# Substitutions in a minibinder against a Caudoviricetes NYN domain-containing protein

The target was an NYN domain-containing protein from unclassified Caudoviricetes, possibly a single domain of it.

Target sequence: MKDYINTSHGNAVIERPREDAQNARVYVSLDSDLAILMPQVERLARERGVISILIETRTTRLEIPSLTELGYTYVRSKPNNKVLMAKILK

Starting minibinder: MTEEEEEELDEAALSALEVQRDVGGETGFEDLTEEQREEFARRVFSSKLDPKFLRMAARSLVETHVENGDTREEFLAIIDRADEERRQ

This is the structural model for those sequences.
Amino acid sequence: MKDYINTSHGNAVIERPREDAQNARVYVSLDSDLAILMPQVERLARERGVISILIETRTTRLEIPSLTELGYTYVRSKPNNKVLMAKILK
Amino acid sequence: MTEEEEEELDEAALSALEVQRDVGGETGFEDLTEEQREEFARRVFSSKLDPKFLRMAARSLVETHVENGDTREEFLAIIDRADEERRQ
Repeated sequence: MKDYINTSHGNAVIERPREDAQNARVYVSLDSDLAILMPQVERLARERGVISILIETRTTRLEIPSLTELGYTYVRSKPNNKVLMAKILK
Repeated sequence: MTEEEEEELDEAALSALEVQRDVGGETGFEDLTEEQREEFARRVFSSKLDPKFLRMAARSLVETHVENGDTREEFLAIIDRADEERRQ
């Protein structure tokens, strides 16, 4: 199941394995304004019954500090300079 | 690790984070009390997910977020003991 958010501040996809899944992966477009985009992503995710978000980003991008300020927690490093971050919405 | 195993580890990590949020609220891993750390470990291993990945995920979160060495080792020991006890 995929839900799309397309704005002038960036684009995102909310991916769930099933319609009733409570865990979602979120993908954001390059150069998104996360402070504006992510609250909208989280609002739609809550409307879909999502209580937790996983987002993958690269260590070479400024997105890690922005996501941390938005309440995302570092989870683990992955190959190819990627990091996994997560937020519990509740 | 295979892609399936990575997804399972990611799911275990989310599960552990949900537990930490339920146990400590806004208190981070570093500042949990001993009682909260024990409750965290007990709840983590109550999950239906594969305990191999639950242990890996919980240990990784503690190693990442607990800077004090003595606190970190004590917390890791609590997690390891909870895993061992559930096997009995």

Every structure and every effect on binding described here came from computation, and none was measured.

## Step 1: E6R

E6R, in binder helix 1, was predicted to be deleterious. E6 had made only glancing contact with target R76, K78 and P79. With arginine in its place, the binder could not be positioned reliably, so the new contacts were unknown. Reversing a negative charge beside two basic target residues may have introduced repulsion. The starting design remained the parent sequence.

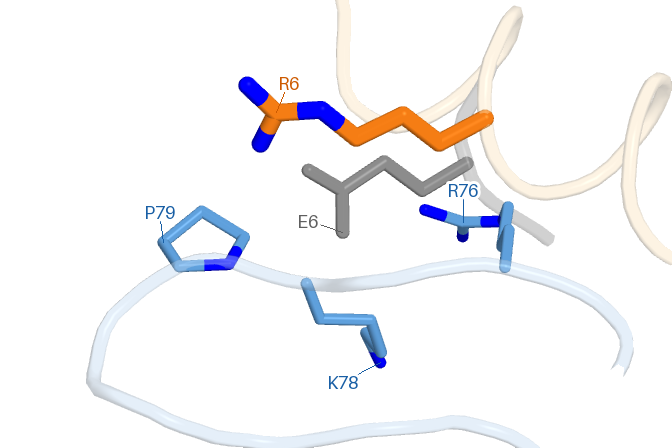
E6R beside target R76, K78 and P79, with the old side chain in gray, the new one in orange and target residues in blue. Each close-up shows one of several predicted models, with close polar atoms joined by dashes; only those that persist from model to model count as bonds in the text.

## Step 2: T64F

T64F, in binder helix 3, was predicted to be neutral. Threonine had rested against target Y74, and phenylalanine did the same, while binder H65 lost its contact with target T73. An aromatic ring can pair well with a tyrosine, but here the larger side chain reached no new partner. The substitution was not kept.

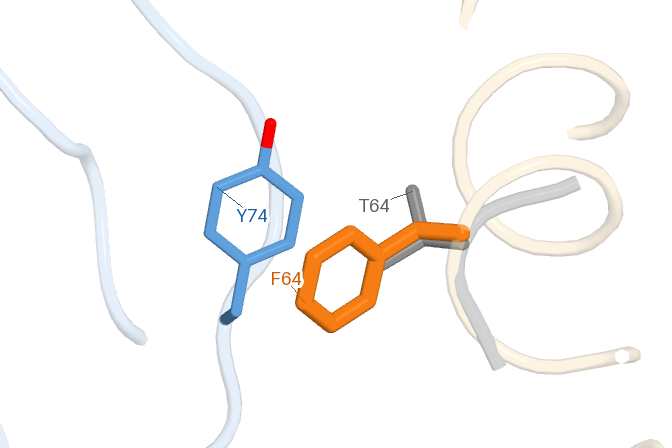
T64F shown with target Y74.

## Step 3: E18H

With E18H in helix 1, the binder was predicted to bind more tightly. E18 had leaned on target I88. H18 kept that contact, added one with target I51 and formed a hydrogen bond to target S52. Elsewhere, binder D10 lost its salt bridge to target K78, and binder R21 its hydrogen bond to the backbone of target I88.

Histidine probably suited this spot because its largely uncharged ring can lie against isoleucines more comfortably than a carboxylate, while still offering a polar group to serine. E18H entered the parent sequence.

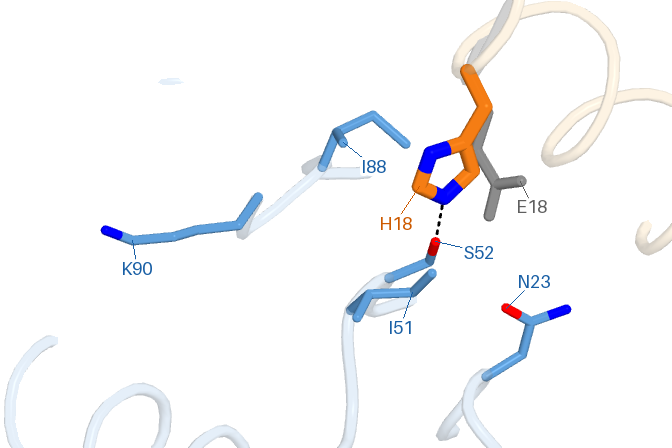
E18H among target N23, I51, S52, I88 and K90.

## Step 4: G69P

Computed binding was essentially unchanged by G69P in binder helix 4. Neither glycine nor proline made a persistent contact with the target. Proline restricts the backbone far more than glycine does, but this position outside the interface apparently tolerated it. The parent sequence retained G69.

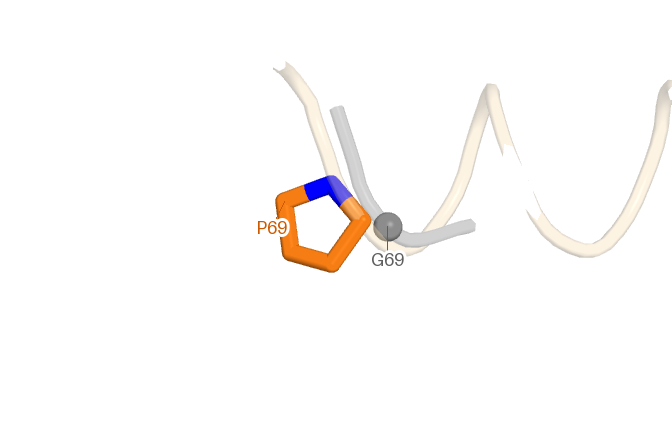
G69P, with no target residue near enough to be drawn.

## Step 5: H65N

H65N, in helix 3, outperformed the parent sequence in silico. H65 had hydrogen-bonded to the backbone of target Y74 and also lain against that residue, whereas N65 kept only the hydrogen bond. Around it, binder S60 and T64 gained hydrogen bonds to the backbone of target V75 and Y74, respectively. Binder L17 also reached target T73, while binder D10 lost contact with target L84.

The smaller amide may have let helix 3 settle along this target strand, where backbone groups were available to polar side chains. H65N was carried forward with E18H.

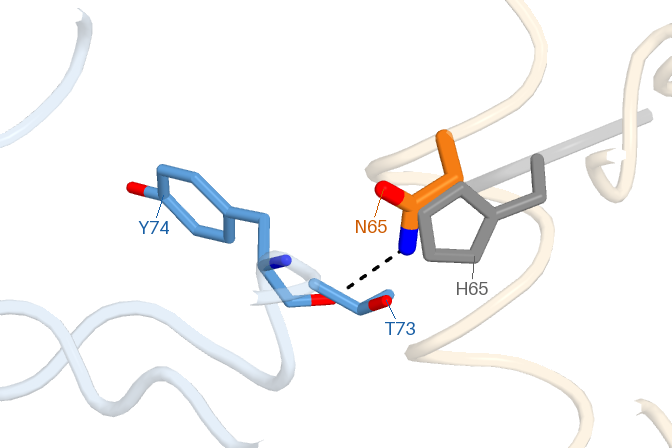
H65N next to target T73 and Y74.

## Step 6: D10N and L61F

Combining D10N in helix 1 with L61F in helix 3 lowered computed binding. Binder D10 had formed salt bridges with target R25 and R76, while N10 made a hydrogen bond to R76 and touched target L54. Binder L61 had contacted target V75, and F61 extended to target T73 as well. The hydrogen bond from binder T64 to the target Y74 backbone disappeared.

Removing the charge that paired with the arginines was a plausible cost, but the bulkier ring could also have displaced helix 3. The two effects could not be separated, and neither substitution was kept.

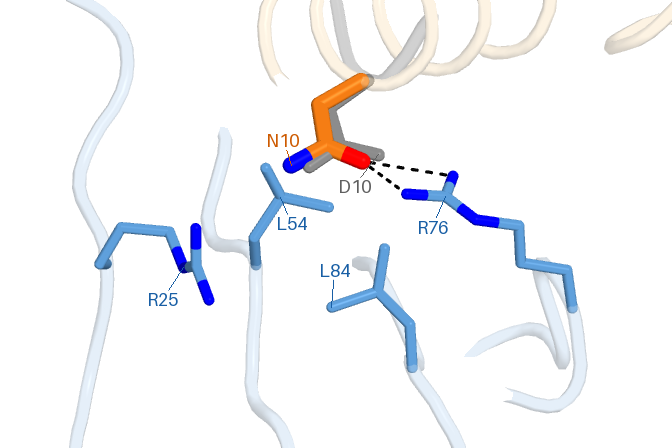
D10N with target R25, L54, R76 and L84.

## Step 7: E6D and D10K

The helix 1 pair E6D and D10K was predicted to be strongly deleterious. In the parent sequence, E6 had grazed target R76 and K78, and D10 had paired with target R25 and R76. The variant had no dependable placement on the target, so its contacts could not explain the result.

On chemical grounds, a lysine facing arginines was the likelier problem, since E6D shortened a side chain without changing its charge. Neither substitution was tested alone, and both were dropped.

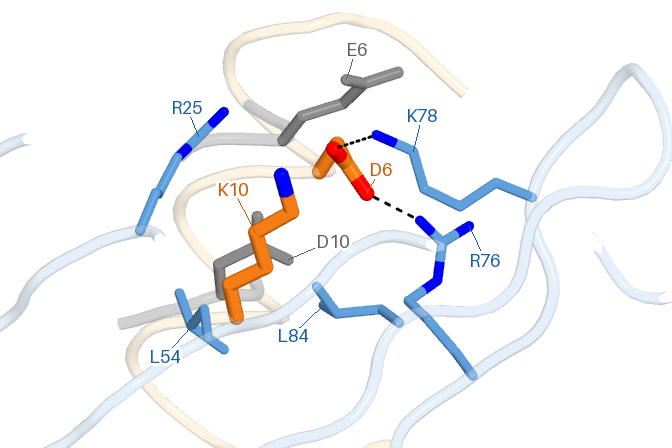
D10K and E6D near target R25, L54, R76, K78 and L84.

## Step 8: L61E

The L61E variant was predicted to bind more weakly. Like the leucine before it, this helix 3 glutamate sat against target V75, but binder T64 lost its hydrogen bond to the target Y74 backbone. Valine offers nothing to compensate a carboxylate for shedding water, so the same contact was probably less favorable with a charged residue. L61 stayed in the parent sequence.

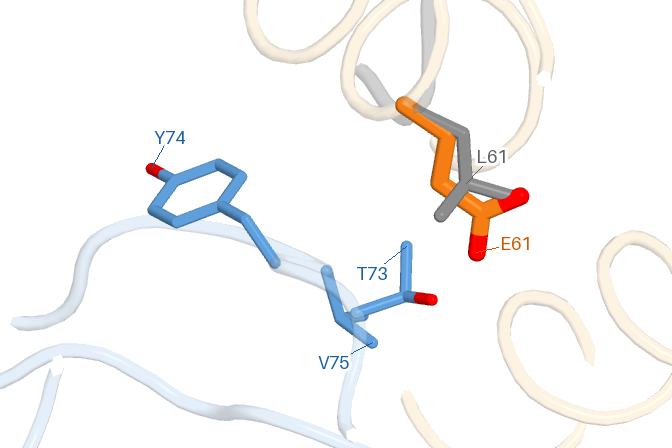
L61E alongside target T73, Y74 and V75.

## Step 9: F29D

Computed binding fell sharply with F29D, in a binder loop. F29 had only brushed target T73, and D29 had no lasting target contact. Binder T64 lost its hydrogen bond to the target Y74 backbone, while binder D10 gained a salt bridge to target K78 and a contact with target L84.

These changes did not readily explain so large a drop. One possibility was that phenylalanine supported the binder's own fold and helped to position its helices. The substitution was discarded.

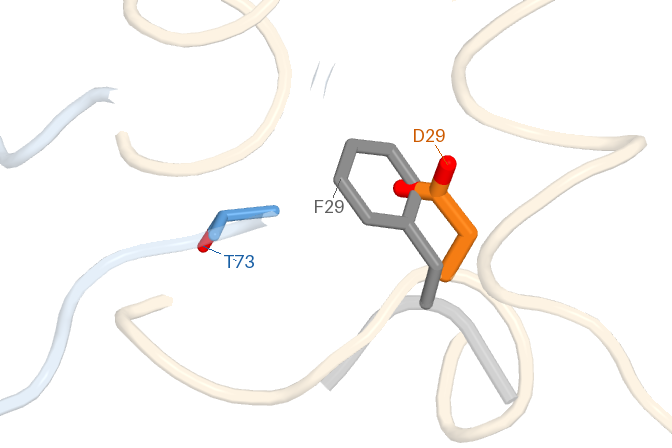
F29D shown with target T73.

## Step 10: L14R

L14R, in helix 1, underperformed the parent sequence by a wide margin in silico. L14 had nestled against target N23, S52 and L54. R14 kept those partners and added a hydrogen bond to S52, and binder D10 regained contact with target L84.

The added contacts gave no sign of the loss. A likely cost was fitting a long, charged side chain into a partly hydrophobic site, where a hydrogen bond may not repay the removal of water. L14 was retained.

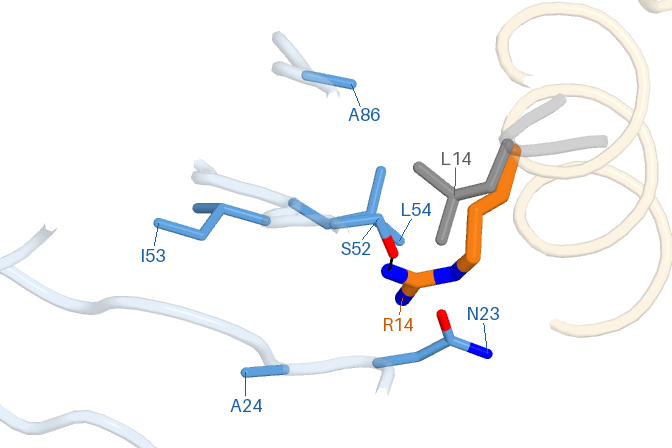
L14R among target N23, A24, S52, I53, L54 and A86.

## Step 11: R21Y

R21Y, in helix 1, was predicted to be deleterious. R21 had lain along target I88 and K90 and hydrogen-bonded to the backbone of both. Y21 managed only a marginal contact with K90. Arginine carries hydrogen-bond donors on a flexible chain, which suits exposed backbone carbonyls, and the rigid tyrosine ring presumably could not follow the same path. The parent sequence was unchanged.

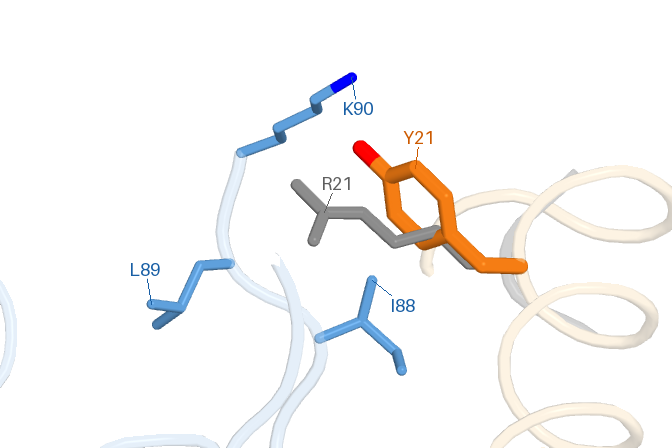
R21Y beside target I88, L89 and K90.

## Step 12: L9A and L14P

With L9A and L14P together in helix 1, the binder was predicted to bind much more weakly. L9 had rested on target R76, which the short A9 scarcely reached. P14 still contacted target N23, S52 and L54, as leucine had. Binder D10 gained a salt bridge to target K78 and contact with L84, and binder A13 met target V75.

Proline lacks the backbone NH needed within a helix and may have destabilized helix 1, although the reduced contact at position 9 could also have contributed. Neither substitution was carried forward.

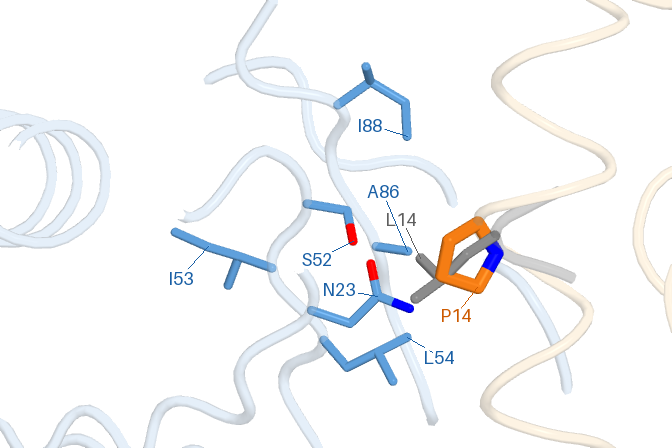
L14P with target N23, S52, I53, L54, A86 and I88.

## Step 13: N65L

N65L, in helix 3, sent computed binding steeply down. N65 had hydrogen-bonded to the backbone of target Y74, whereas L65 lay against target T73. Binder T64 lost its own bond to the Y74 backbone, and binder D10 picked up target L84.

Leucine is close to asparagine in size, but its side chain cannot form hydrogen bonds. Taken with H65N, this suggested that position 65 needed a polar partner for the target backbone, preferably a compact one. N65 was retained.

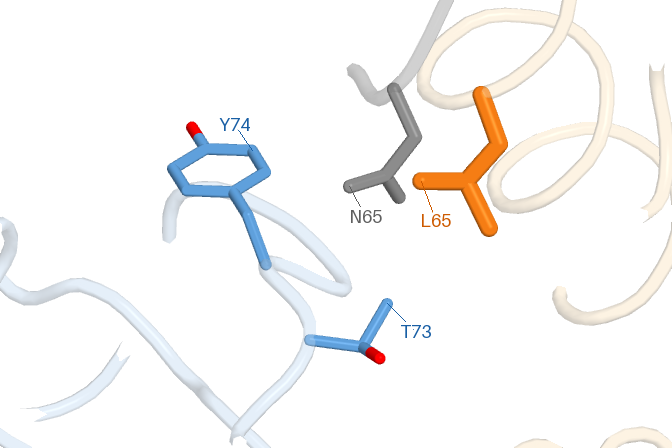
N65L next to target T73 and Y74.

## Step 14: D10E and R21P

D10E and R21P, both in helix 1, together underperformed badly in silico. E10 kept the salt bridge to target R25, lost the one to R76 and touched target L54 and L84. P21 gave up all of arginine's interactions with target I88 and K90.

The longer acid may have fitted the arginine pair less well, and proline may have disturbed the helix besides removing contacts. The loss could not be assigned to either alone, and both were rejected.

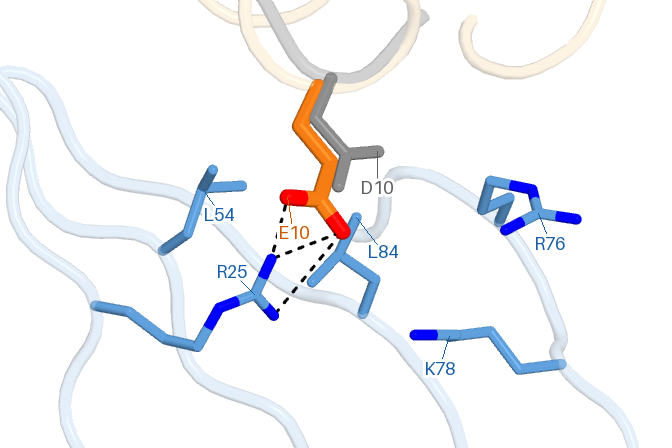
D10E near target R25, L54, R76, K78 and L84.

## Step 15: L17F

L17F, in helix 1, was predicted to be strongly deleterious. L17 had contacted target T73, A86 and I88, and F17 added K87. Binder E6 gained a backbone hydrogen bond with target R76, and binder D10 gained a salt bridge to target K78 and contact with L84. In helix 3, however, binder S60 and T64 lost their hydrogen bonds to the target backbone.

The ring may have been too bulky for a space that leucine filled well, altering how the binder sat. The parent sequence kept L17.

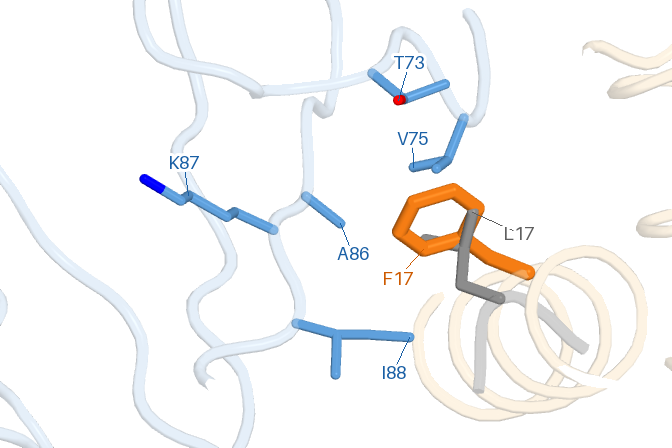
L17F among target T73, V75, A86, K87 and I88.

## Step 16: R21K and T64G

With R21K in helix 1 and T64G in helix 3, the binder was predicted to bind much more tightly. K21 stayed against target I88 but lacked arginine's contact with K90 and its hydrogen bonds to the backbone of both residues. G64 only skimmed target Y74, where threonine had supplied both close contact and a hydrogen bond to the backbone.

The contacts did not explain the gain, since both positions lost interactions. Glycine might have let helix 3 sit more comfortably, or lysine might have been easier to accommodate, but neither was tested alone. Both joined the parent sequence.

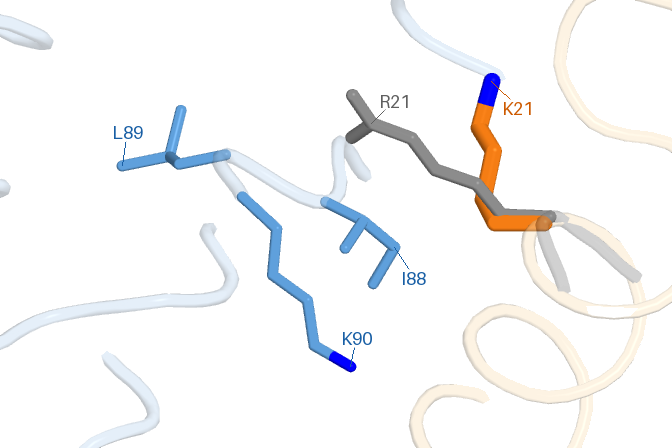
R21K beside target I88, L89 and K90.

## Step 17: L17F

L17F, now made in the parent sequence carrying K21 and G64, again lowered computed binding greatly. As before, F17 added target K87 to leucine's contacts with T73, A86 and I88. Binder E6 gained a salt bridge to target R76.

This time no helix 3 hydrogen bonds were lost, so their loss in step 15 could not be the general explanation. A poor fit of the ring itself was consistent with both results. The substitution was not kept.

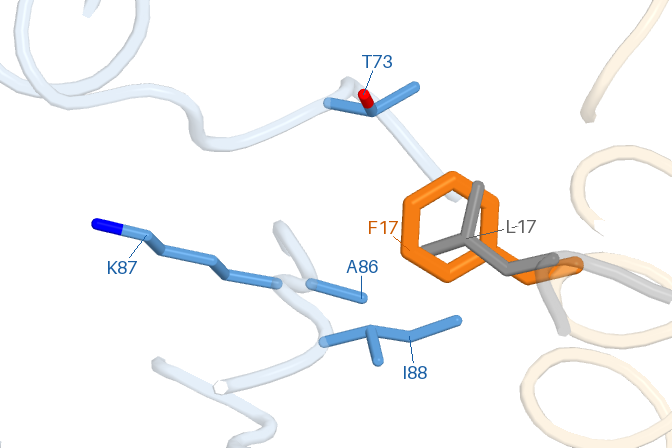
L17F with target T73, A86, K87 and I88.

## The final design: E18H, R21K, T64G and H65N

The best design came from step 16. It far outperformed the starting minibinder in silico, and its interface was predicted with confidence.

Final sequence: MTEEEEEELDEAALSALHVQKDVGGETGFEDLTEEQREEFARRVFSSKLDPKFLRMAARSLVEGNVENGDTREEFLAIIDRADEERRQ

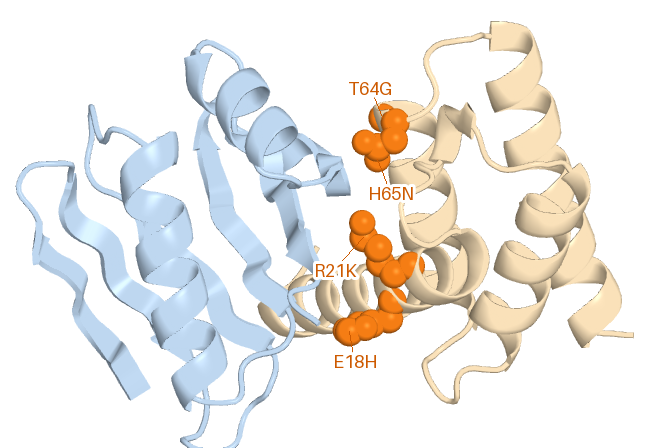
The whole final complex, with the target in pale blue, the binder in pale orange and the side chains that differ from the start as orange spheres.

## What the predictions favored against this target

The modelled interface placed binder helices 1 and 3 across the target's strands. On helix 1, the predictions favored leucine at position 14, against target N23, S52 and L54, and at position 17, against target T73, A86 and I88. Histidine was preferred to glutamate at position 18, beside target I51 and I88, although its hydrogen bond to S52 was absent from the final complex. Position 21 appeared to suit a flexible, basic side chain along target I88. Binder D10 paired with target R25 and R76, and binder L9 rested on R76, but these two positions were changed only alongside others, so their individual importance was less certain.

On helix 3, the predictions favored small polar side chains facing the target backbone, with binder N65 bonding to Y74 and binder S60, which was never varied, to V75. Leucine suited position 61 against target V75. Glycine at position 64 was favored in combination with K21.

The predictions argued against arginine at binder position 14, acids at 29 or 61, phenylalanine at 17, tyrosine at 21 and leucine at 65. More tentatively, they disfavored proline within helix 1 and positive charge at binder positions 6 and 10, near the target's basic residues. Extra contacts alone were a poor guide, and predicted binding appeared to depend more on matching each side chain's size and polarity to its site.